# Prefoldin subunit alpha and a nanobody: what each mutation does to the predicted interface

The target is prefoldin subunit alpha from Archaea; the sequence may be only one domain of it.

Target sequence: MEEKNQDQEKYLQLQILTQQIQYYQENIQVIEQNQIELQNLKNSLDEFKKIEKNKKILVPLGQNIFSKATLENSEDVIMGVGSSILIKKTLEEAKESIKKQEEELNVVFKQLQEEMQKTYSKFEELQKDS

Starting nanobody, the first baseline: QVQLQESGGGLVQPGGSLRLSCAASGFVALILNLRWYRQAPGEEREFVAFIDKYDGGTNYADSVKGRFTISRDNGKNTLYLQMNSLKPEDTAVYFCVAEGRRGRQSWGQGTQVTVSS

Here is the predicted structure of the unmutated complex.
Amino acid sequence: MEEKNQDQEKYLQLQILTQQIQYYQENIQVIEQNQIELQNLKNSLDEFKKIEKNKKILVPLGQNIFSKATLENSEDVIMGVGSSILIKKTLEEAKESIKKQEEELNVVFKQLQEEMQKTYSKFEELQKDS
Amino acid sequence: QVQLQESGGGLVQPGGSLRLSCAASGFVALILNLRWYRQAPGEEREFVAFIDKYDGGTNYADSVKGRFTISRDNGKNTLYLQMNSLKPEDTAVYFCVAEGRRGRQSWGQGTQVTVSS
């Protein structure tokens, strides 16, 4: 009777730990995707800075159809911050914002990894006691 | 994944003040910018105020400029809206909204603000 209740409680605890590990894994995937997107953005801004003033470029319209345009300059960008708000920023201001975002992502990523490792260790310890 | 909890709404007379708060929770919430929207009865949801957590820049709807002040708690994912000189037309449900880089929005349940004599 007592032994069956302990096995049932152990089984429920293992299920809870599994759900927690899945939760952390899902959040880590979101953070990693954001890290990839920021790295791609950094690379794009570095290439954008190299573009000559008034360079002719192709603007995609979709389905492999393009329009011609002339790039005024590469000294600033217009950043959308959501809610249909557009803000002009210098390239240096944009890079500083990206740097701050990367630093935050790294902190959150480290926190998630630490919590997942703790939970995984609890899972392993509980299995060993069987 | 993102949970948003607004508070601070209530009934106030014209010319009065209220301070709204929004607490965001979840690991993904830590990396999102938060903002305020509102919806008056029979109206569409409208933007109210935004603050960029990375550079502190703010943006306000014209209807609230000079009367409302958005701020956030440094180190905590909490958003505030100080509403002064309230008018009857400010009566609405106020929502905290989180938005990611791809434009996906997560909305709180809202808090009612009523400005009436």

Every structure here is a computed model, and every verdict on binding is read from such a model, not from an experiment.

## 1. Y54N

Step 1 replaces the tyrosine at position 54, in CDR2, with asparagine. The predicted effect is strongly negative, so the baseline stays as it is.

In the baseline, Y54 lies against the target's helical residues K100, Q101 and E104. It also hydrogen-bonds to E104, and its own backbone hydrogen-bonds to K100. With N54 the model no longer settles on a reliable placement, so there are no new contacts to read. Asparagine is polar but small and not aromatic, so it probably can't cover the same surface.

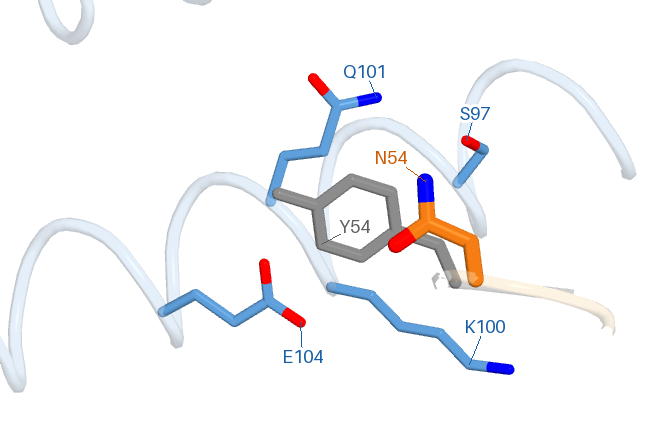
Close-up of Y54N, with the old side chain in gray, the new one in orange and target residues S97, K100, Q101 and E104 in blue. Each close-up shows one of several predicted models, with close polar atoms joined by dashes; only those that persist from model to model count as bonds in the text.

## 2. F27H

This mutation puts histidine in place of phenylalanine at position 27, in CDR1. It comes out behind in the prediction, by a clear but not extreme margin, and the baseline is kept.

F27 starts with a broad nonpolar contact: Y23, Y24, N27, V108 and L112 of the target. H27 touches only the target's N27, which it also hydrogen-bonds. The whole pose shifts, with A29 now reaching E104 and V108 while V28 and I31 lose their contacts with V30 and I31 of the target. So wide packing is traded for one polar contact, but the contacts alone don't show why the balance is negative.

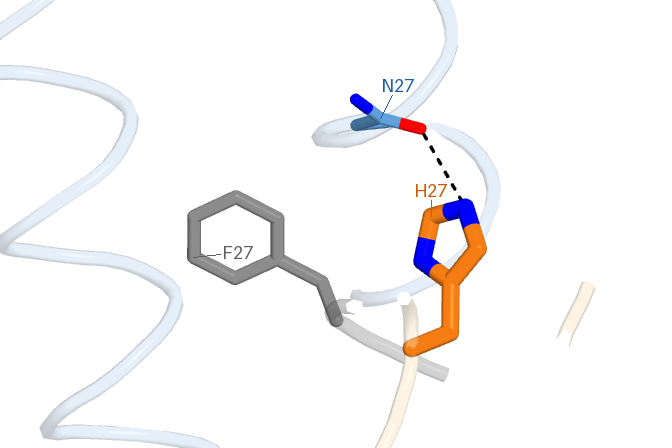
Close-up of F27H, with the old binder laid onto the new pose and target residue N27 drawn.

## 3. L30F

Step 3 changes L30, also in CDR1, to phenylalanine. The prediction drops a long way, and the baseline carries on unchanged.

L30 packs on V108, a nonpolar residue on a target helix. F30 is nonpolar too, yet the model can't place it with any confidence. The likeliest reading is size: the larger aromatic ring may not fit where leucine does.

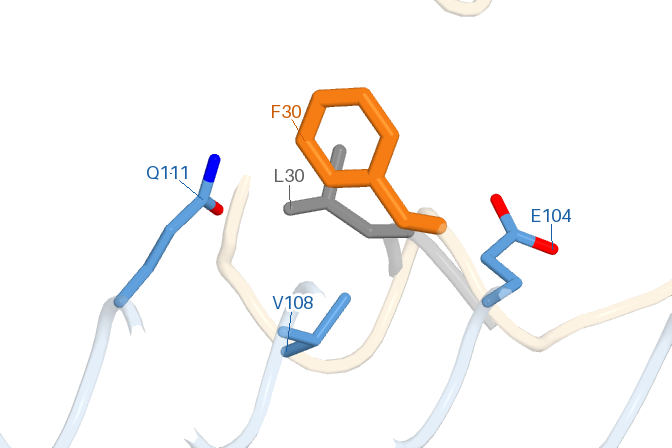
Close-up of L30F, with target residues E104, V108 and Q111 drawn.

## 4. F50M

Here the phenylalanine at position 50, in CDR2, becomes methionine. The predicted effect is negative, though not drastically so, and the mutation is not carried forward.

F50 packs on V81 and I85, both on the target's strands. M50 keeps V81 but lets go of I85. Elsewhere, F27 loses Y23 and Y24 and picks up the target's I31. Methionine is nonpolar but has no ring, so it may simply cover this strand surface less well.

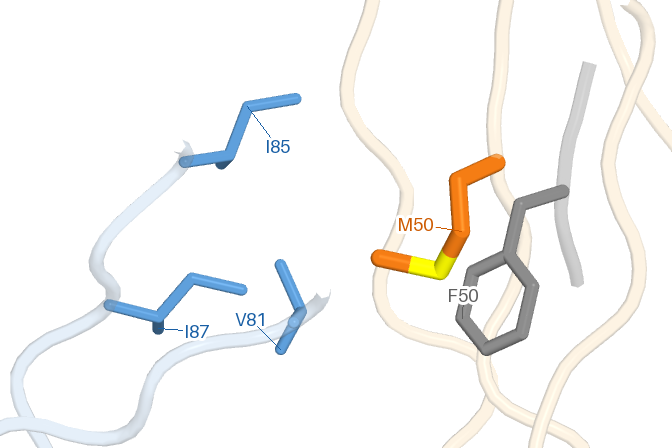
Close-up of F50M, with target residues V81, I85 and I87 drawn.

## 5. D55Y

At position 55, in CDR2, aspartate gives way to tyrosine. This comes out far behind in the prediction, and the baseline holds.

D55 forms a salt bridge with the target's K89. Y55 gains plenty of contact, packing on M79, K89, A94 and S97, and its backbone hydrogen-bonds to K89. The pose also shifts, and L30 swaps V108 for V30. More contact doesn't rescue the prediction; a plausible reason is that tyrosine has no negative charge to pair with the lysine.

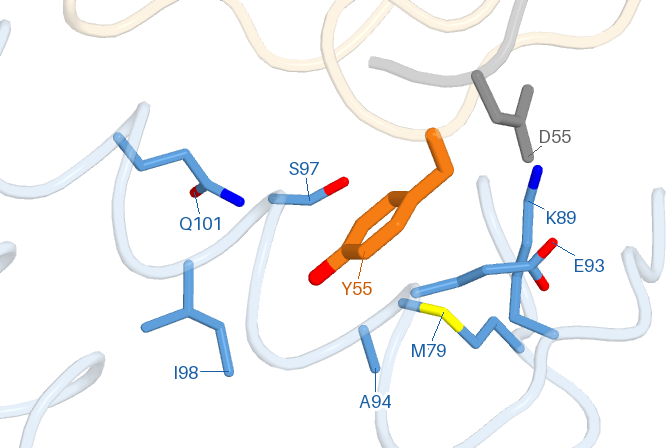
Close-up of D55Y, with the old binder laid onto the new pose and target residues including M79, K89, A94 and S97 drawn.

## 6. R101P

Step 6 swaps the arginine at position 101, in CDR3, for proline. The predicted effect is negative by a large margin, and the baseline remains.

R101 hydrogen-bonds to N34 and Q101 of the target and packs on L38, so it touches two helical stretches at once. For P101 the model offers no placement worth trusting. Proline's side chain has no polar group to replace those hydrogen bonds, which probably contributes to the drop.

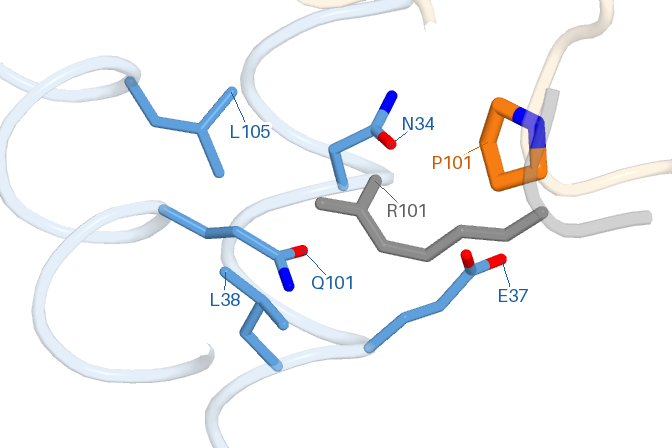
Close-up of R101P, with target residues N34, E37, L38, Q101 and L105 drawn.

## 7. K53R

This mutation exchanges one positively charged residue for another: lysine 53, in CDR2, becomes arginine. Even so, it comes out far behind in the prediction, and the baseline is unchanged.

K53 makes a salt bridge with the target's E104. Arginine could in principle pair with the same glutamate, but the modelled position of R53 is too uncertain to read. Charge alone doesn't account for the result, and the contacts offer no further explanation.

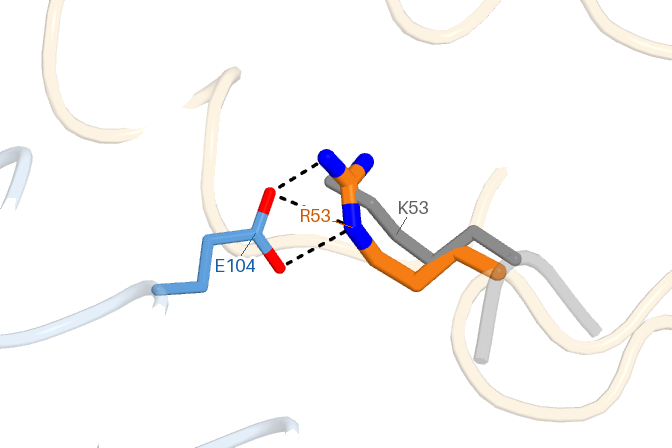
Close-up of K53R, with target residue E104 drawn.

## 8. F27Q

Position 27 comes up again, this time with glutamine replacing phenylalanine. The mutation comes out ahead in the prediction, so the baseline now carries Q27.

Q27 gives up Y23, Y24, V108 and L112, and keeps to the target's N27, which it packs on and hydrogen-bonds. The pose shifts: A29 reaches E104, while L30 leaves V108 for V30 and N34. One amide side chain facing another is a reasonable polar match. Still, H27 in step 2 makes the same direct contacts and fares worse, so the contacts don't explain why glutamine does better.

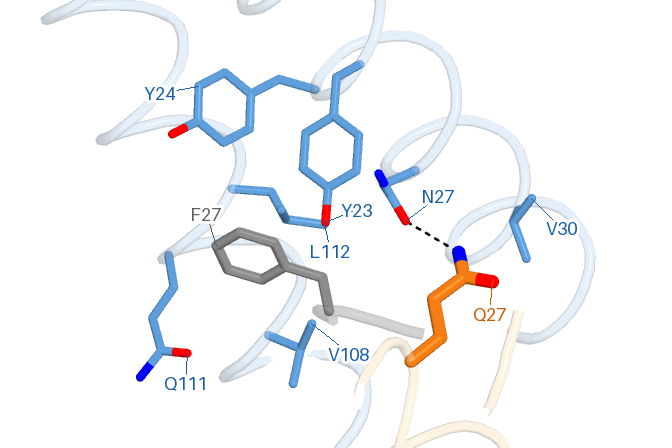
Close-up of F27Q, with target residues including Y23, Y24, N27, V108 and L112 drawn.

## 9. L30A

With the new baseline, L30 is cut back to alanine. The predicted effect is strongly negative, and L30 stays.

L30 now packs on V30 and N34 of the target. A30 can't be placed confidently. Alanine is nonpolar but much smaller, so it probably leaves too little surface here. Step 3 tries a larger side chain and also falls far behind, which suggests that size matters in both directions.

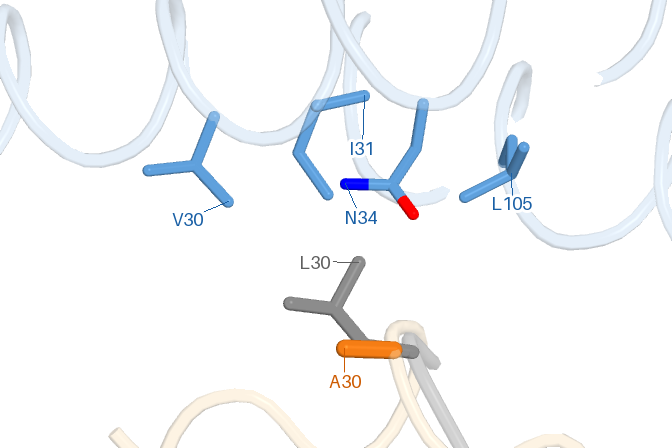
Close-up of L30A, with the variant laid onto the earlier design's pose and target residues V30, I31, N34 and L105 drawn.

## 10. L32M

Step 10 turns L32, in CDR1, into methionine. It looks like a mild swap, but the prediction falls far behind the baseline, which is kept.

L32 packs on the target's Q101, and M32 makes no lasting contact with the target at all. The effects spread: Q27 no longer packs on N27, L30 loses N34, and R35 loses its packing on V81. Both side chains are nonpolar and similar in size, so simple chemistry doesn't explain so large a drop.

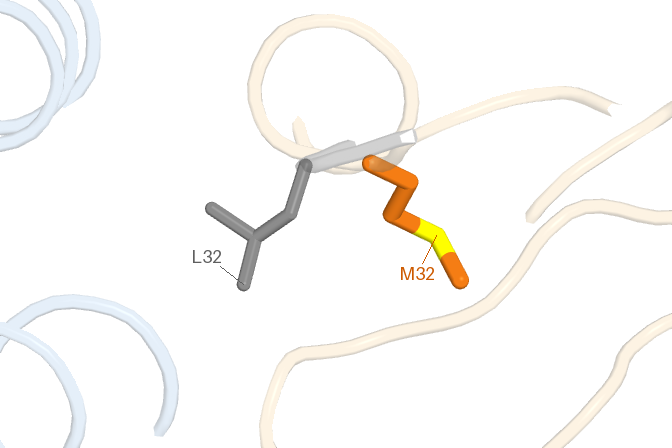
Close-up of L32M, with the old binder laid onto the new pose and no target residue near enough to be drawn.

## 11. Y54F and R104G

Two mutations arrive together: Y54F in CDR2 and R104G in CDR3. The pair comes out far behind in the prediction, and neither is carried forward.

Y54 packs on K100 and Q101 and hydrogen-bonds to E104, while R104 forms a salt bridge with the target's E37. Neither replacement gets a dependable position in the model. Phenylalanine lacks tyrosine's hydroxyl and glycine has no charge, so both polar links are probably at risk. The step can't say which loss matters more.

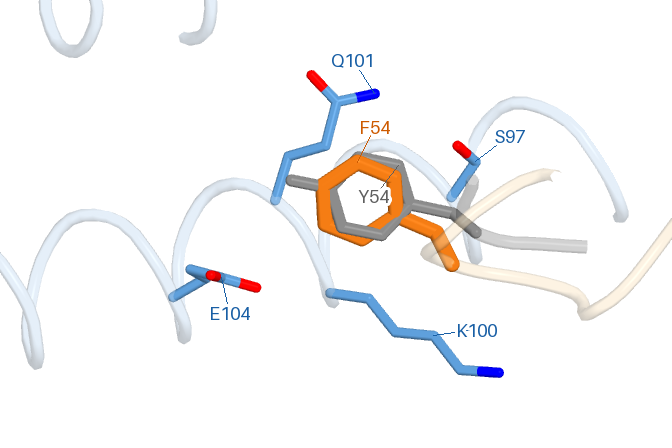
Close-up of Y54F, with target residues S97, K100, Q101 and E104 drawn.

## 12. R35L and F50W

This step also pairs two mutations, R35L in CDR1 and F50W in CDR2. The predicted effect is positive, and both join the baseline.

R35 had packed on V81 and hydrogen-bonded to its backbone; L35 has only a marginal contact with G82. W50 does more than F50 did, packing on M79, V81 and I87 where F50 had only V81. Nearby, E99 gains packing on V81 and a hydrogen bond to the backbone of G82, and N33 gains V81. Tryptophan's large aromatic surface suits these nonpolar strand residues and may drive the gain, but the two mutations are never separated.

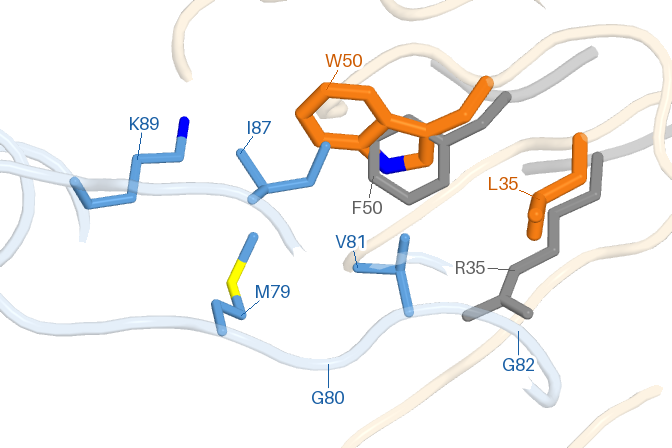
Close-up of F50W and R35L, with target residues including M79, V81, G82 and I87 drawn.

## 13. R101S

R101 is tested again, now as serine. The prediction comes out far behind, and the arginine stays.

R101 still hydrogen-bonds to N34 and Q101 of the target. S101 has no confident placement. Serine is polar, but it is short and uncharged, so it probably can't serve both partners.

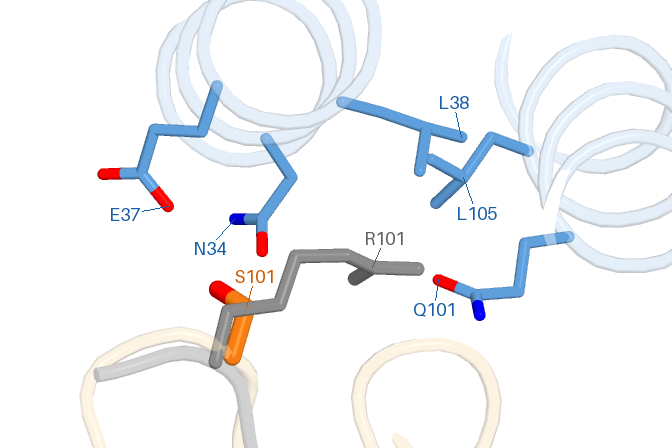
Close-up of R101S, with the variant laid onto the earlier design's pose and target residues N34, E37, L38, Q101 and L105 drawn.

## 14. D55Y and E99S

Tyrosine returns at position 55, alongside E99S in CDR3. Together they have a strongly negative predicted effect, so the baseline is left alone.

Y55 packs on E96 and K100, and D55's salt bridge with K89 is gone. S99 hydrogen-bonds to the backbone of V81, whereas E99 packs on V81 and bonds to the backbone of G82. Losing the charge pair with K89 is a likely part of the cost, as in step 5, but the share due to E99S is unknown.

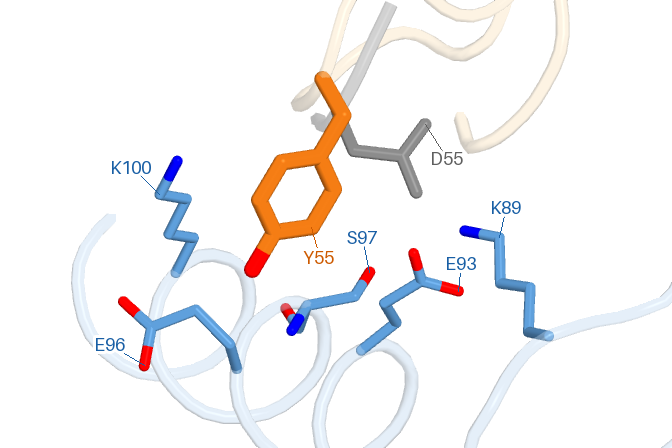
Close-up of D55Y, with target residues K89, E93, E96, S97 and K100 drawn.

## 15. E99G and R101K

Both mutations here are in CDR3: E99G and R101K. The pair comes out behind in the prediction, by a plain rather than a large margin, and is dropped.

G99 has no lasting contact with the target, so E99's links to V81 and G82 disappear. K101 does better: it hydrogen-bonds to N34 and to that residue's backbone, and forms a salt bridge with E37, though it loses Q101. Lysine keeps the positive charge, which may be why this position remains well placed. Which mutation costs more stays open.

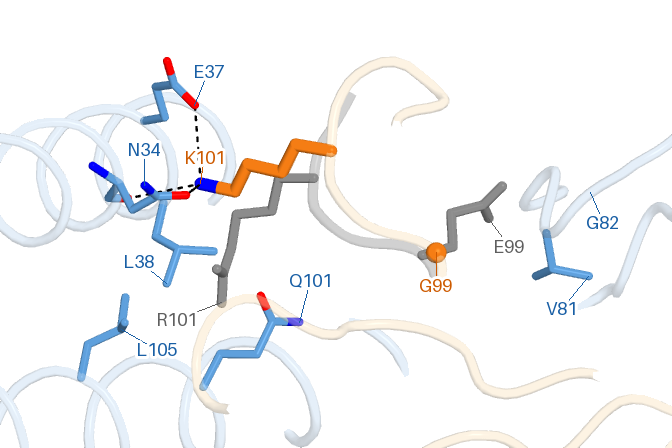
Close-up of R101K and E99G, with target residues including N34, E37, V81, G82 and Q101 drawn.

## 16. L32F and K53N

Step 16 combines L32F in CDR1 with K53N in CDR2. The predicted effect is negative, and large, so the baseline stands.

L32 packs on the target's Q101, and K53 holds its salt bridge with E104. Neither F32 nor N53 can be placed reliably. Asparagine has no charge to offer E104, which probably hurts, but the effect of F32 can't be split off.

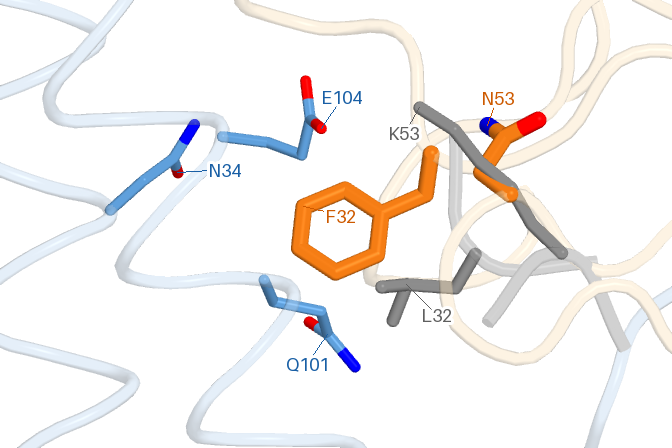
Close-up of L32F and K53N, with target residues N34, Q101 and E104 drawn.

## The best design and what this target wants

The best design is the start plus F27Q, R35L and F50W. It comes out ahead of the start in the prediction, with moderate confidence in its modelled interface.

Best design: QVQLQESGGGLVQPGGSLRLSCAASGQVALILNLLWYRQAPGEEREFVAWIDKYDGGTNYADSVKGRFTISRDNGKNTLYLQMNSLKPEDTAVYFCVAEGRRGRQSWGQGTQVTVSS

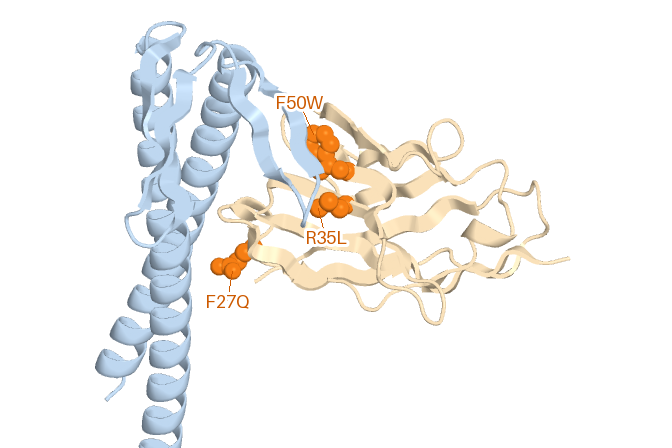
The whole final complex, with the target in pale blue, the binder in pale orange and the side chains that differ from the start as orange spheres.

The predictions favor a broad aromatic side chain at position 50, against the target's strand residues M79, V81 and I87. Methionine falls behind there, and tryptophan is in the winning pair, though its share of that gain isn't isolated from R35L.

Charge is the second theme. An aspartate at 55 answers K89, and tyrosine fails there both times, once on its own. Position 53 favors lysine facing E104; even arginine falls far behind, so a matching charge isn't enough. In CDR3, R102 and R104 both pair with E37 in the final model, but R104 is tested only alongside another mutation and R102 not at all.

Position 101 favors a long, polar side chain that reaches N34 and Q101. Proline and serine each do badly alone, while lysine keeps some of the contacts but appears only with E99G. Position 54 favors tyrosine, which combines an aromatic ring with a hydroxyl next to K100, Q101 and E104. Asparagine fails alone, and phenylalanine fails in a pair.

In CDR1, leucine is favored at 30, with both larger and smaller nonpolar replacements far behind, and at 32, where methionine is costly. At 27, glutamine is favored over phenylalanine and histidine, for reasons the contacts don't reveal.

What to avoid, on these predictions, is trimming the side chains at 30, 54 and 101, giving up the charge at 55, or assuming that a similar residue is a safe swap.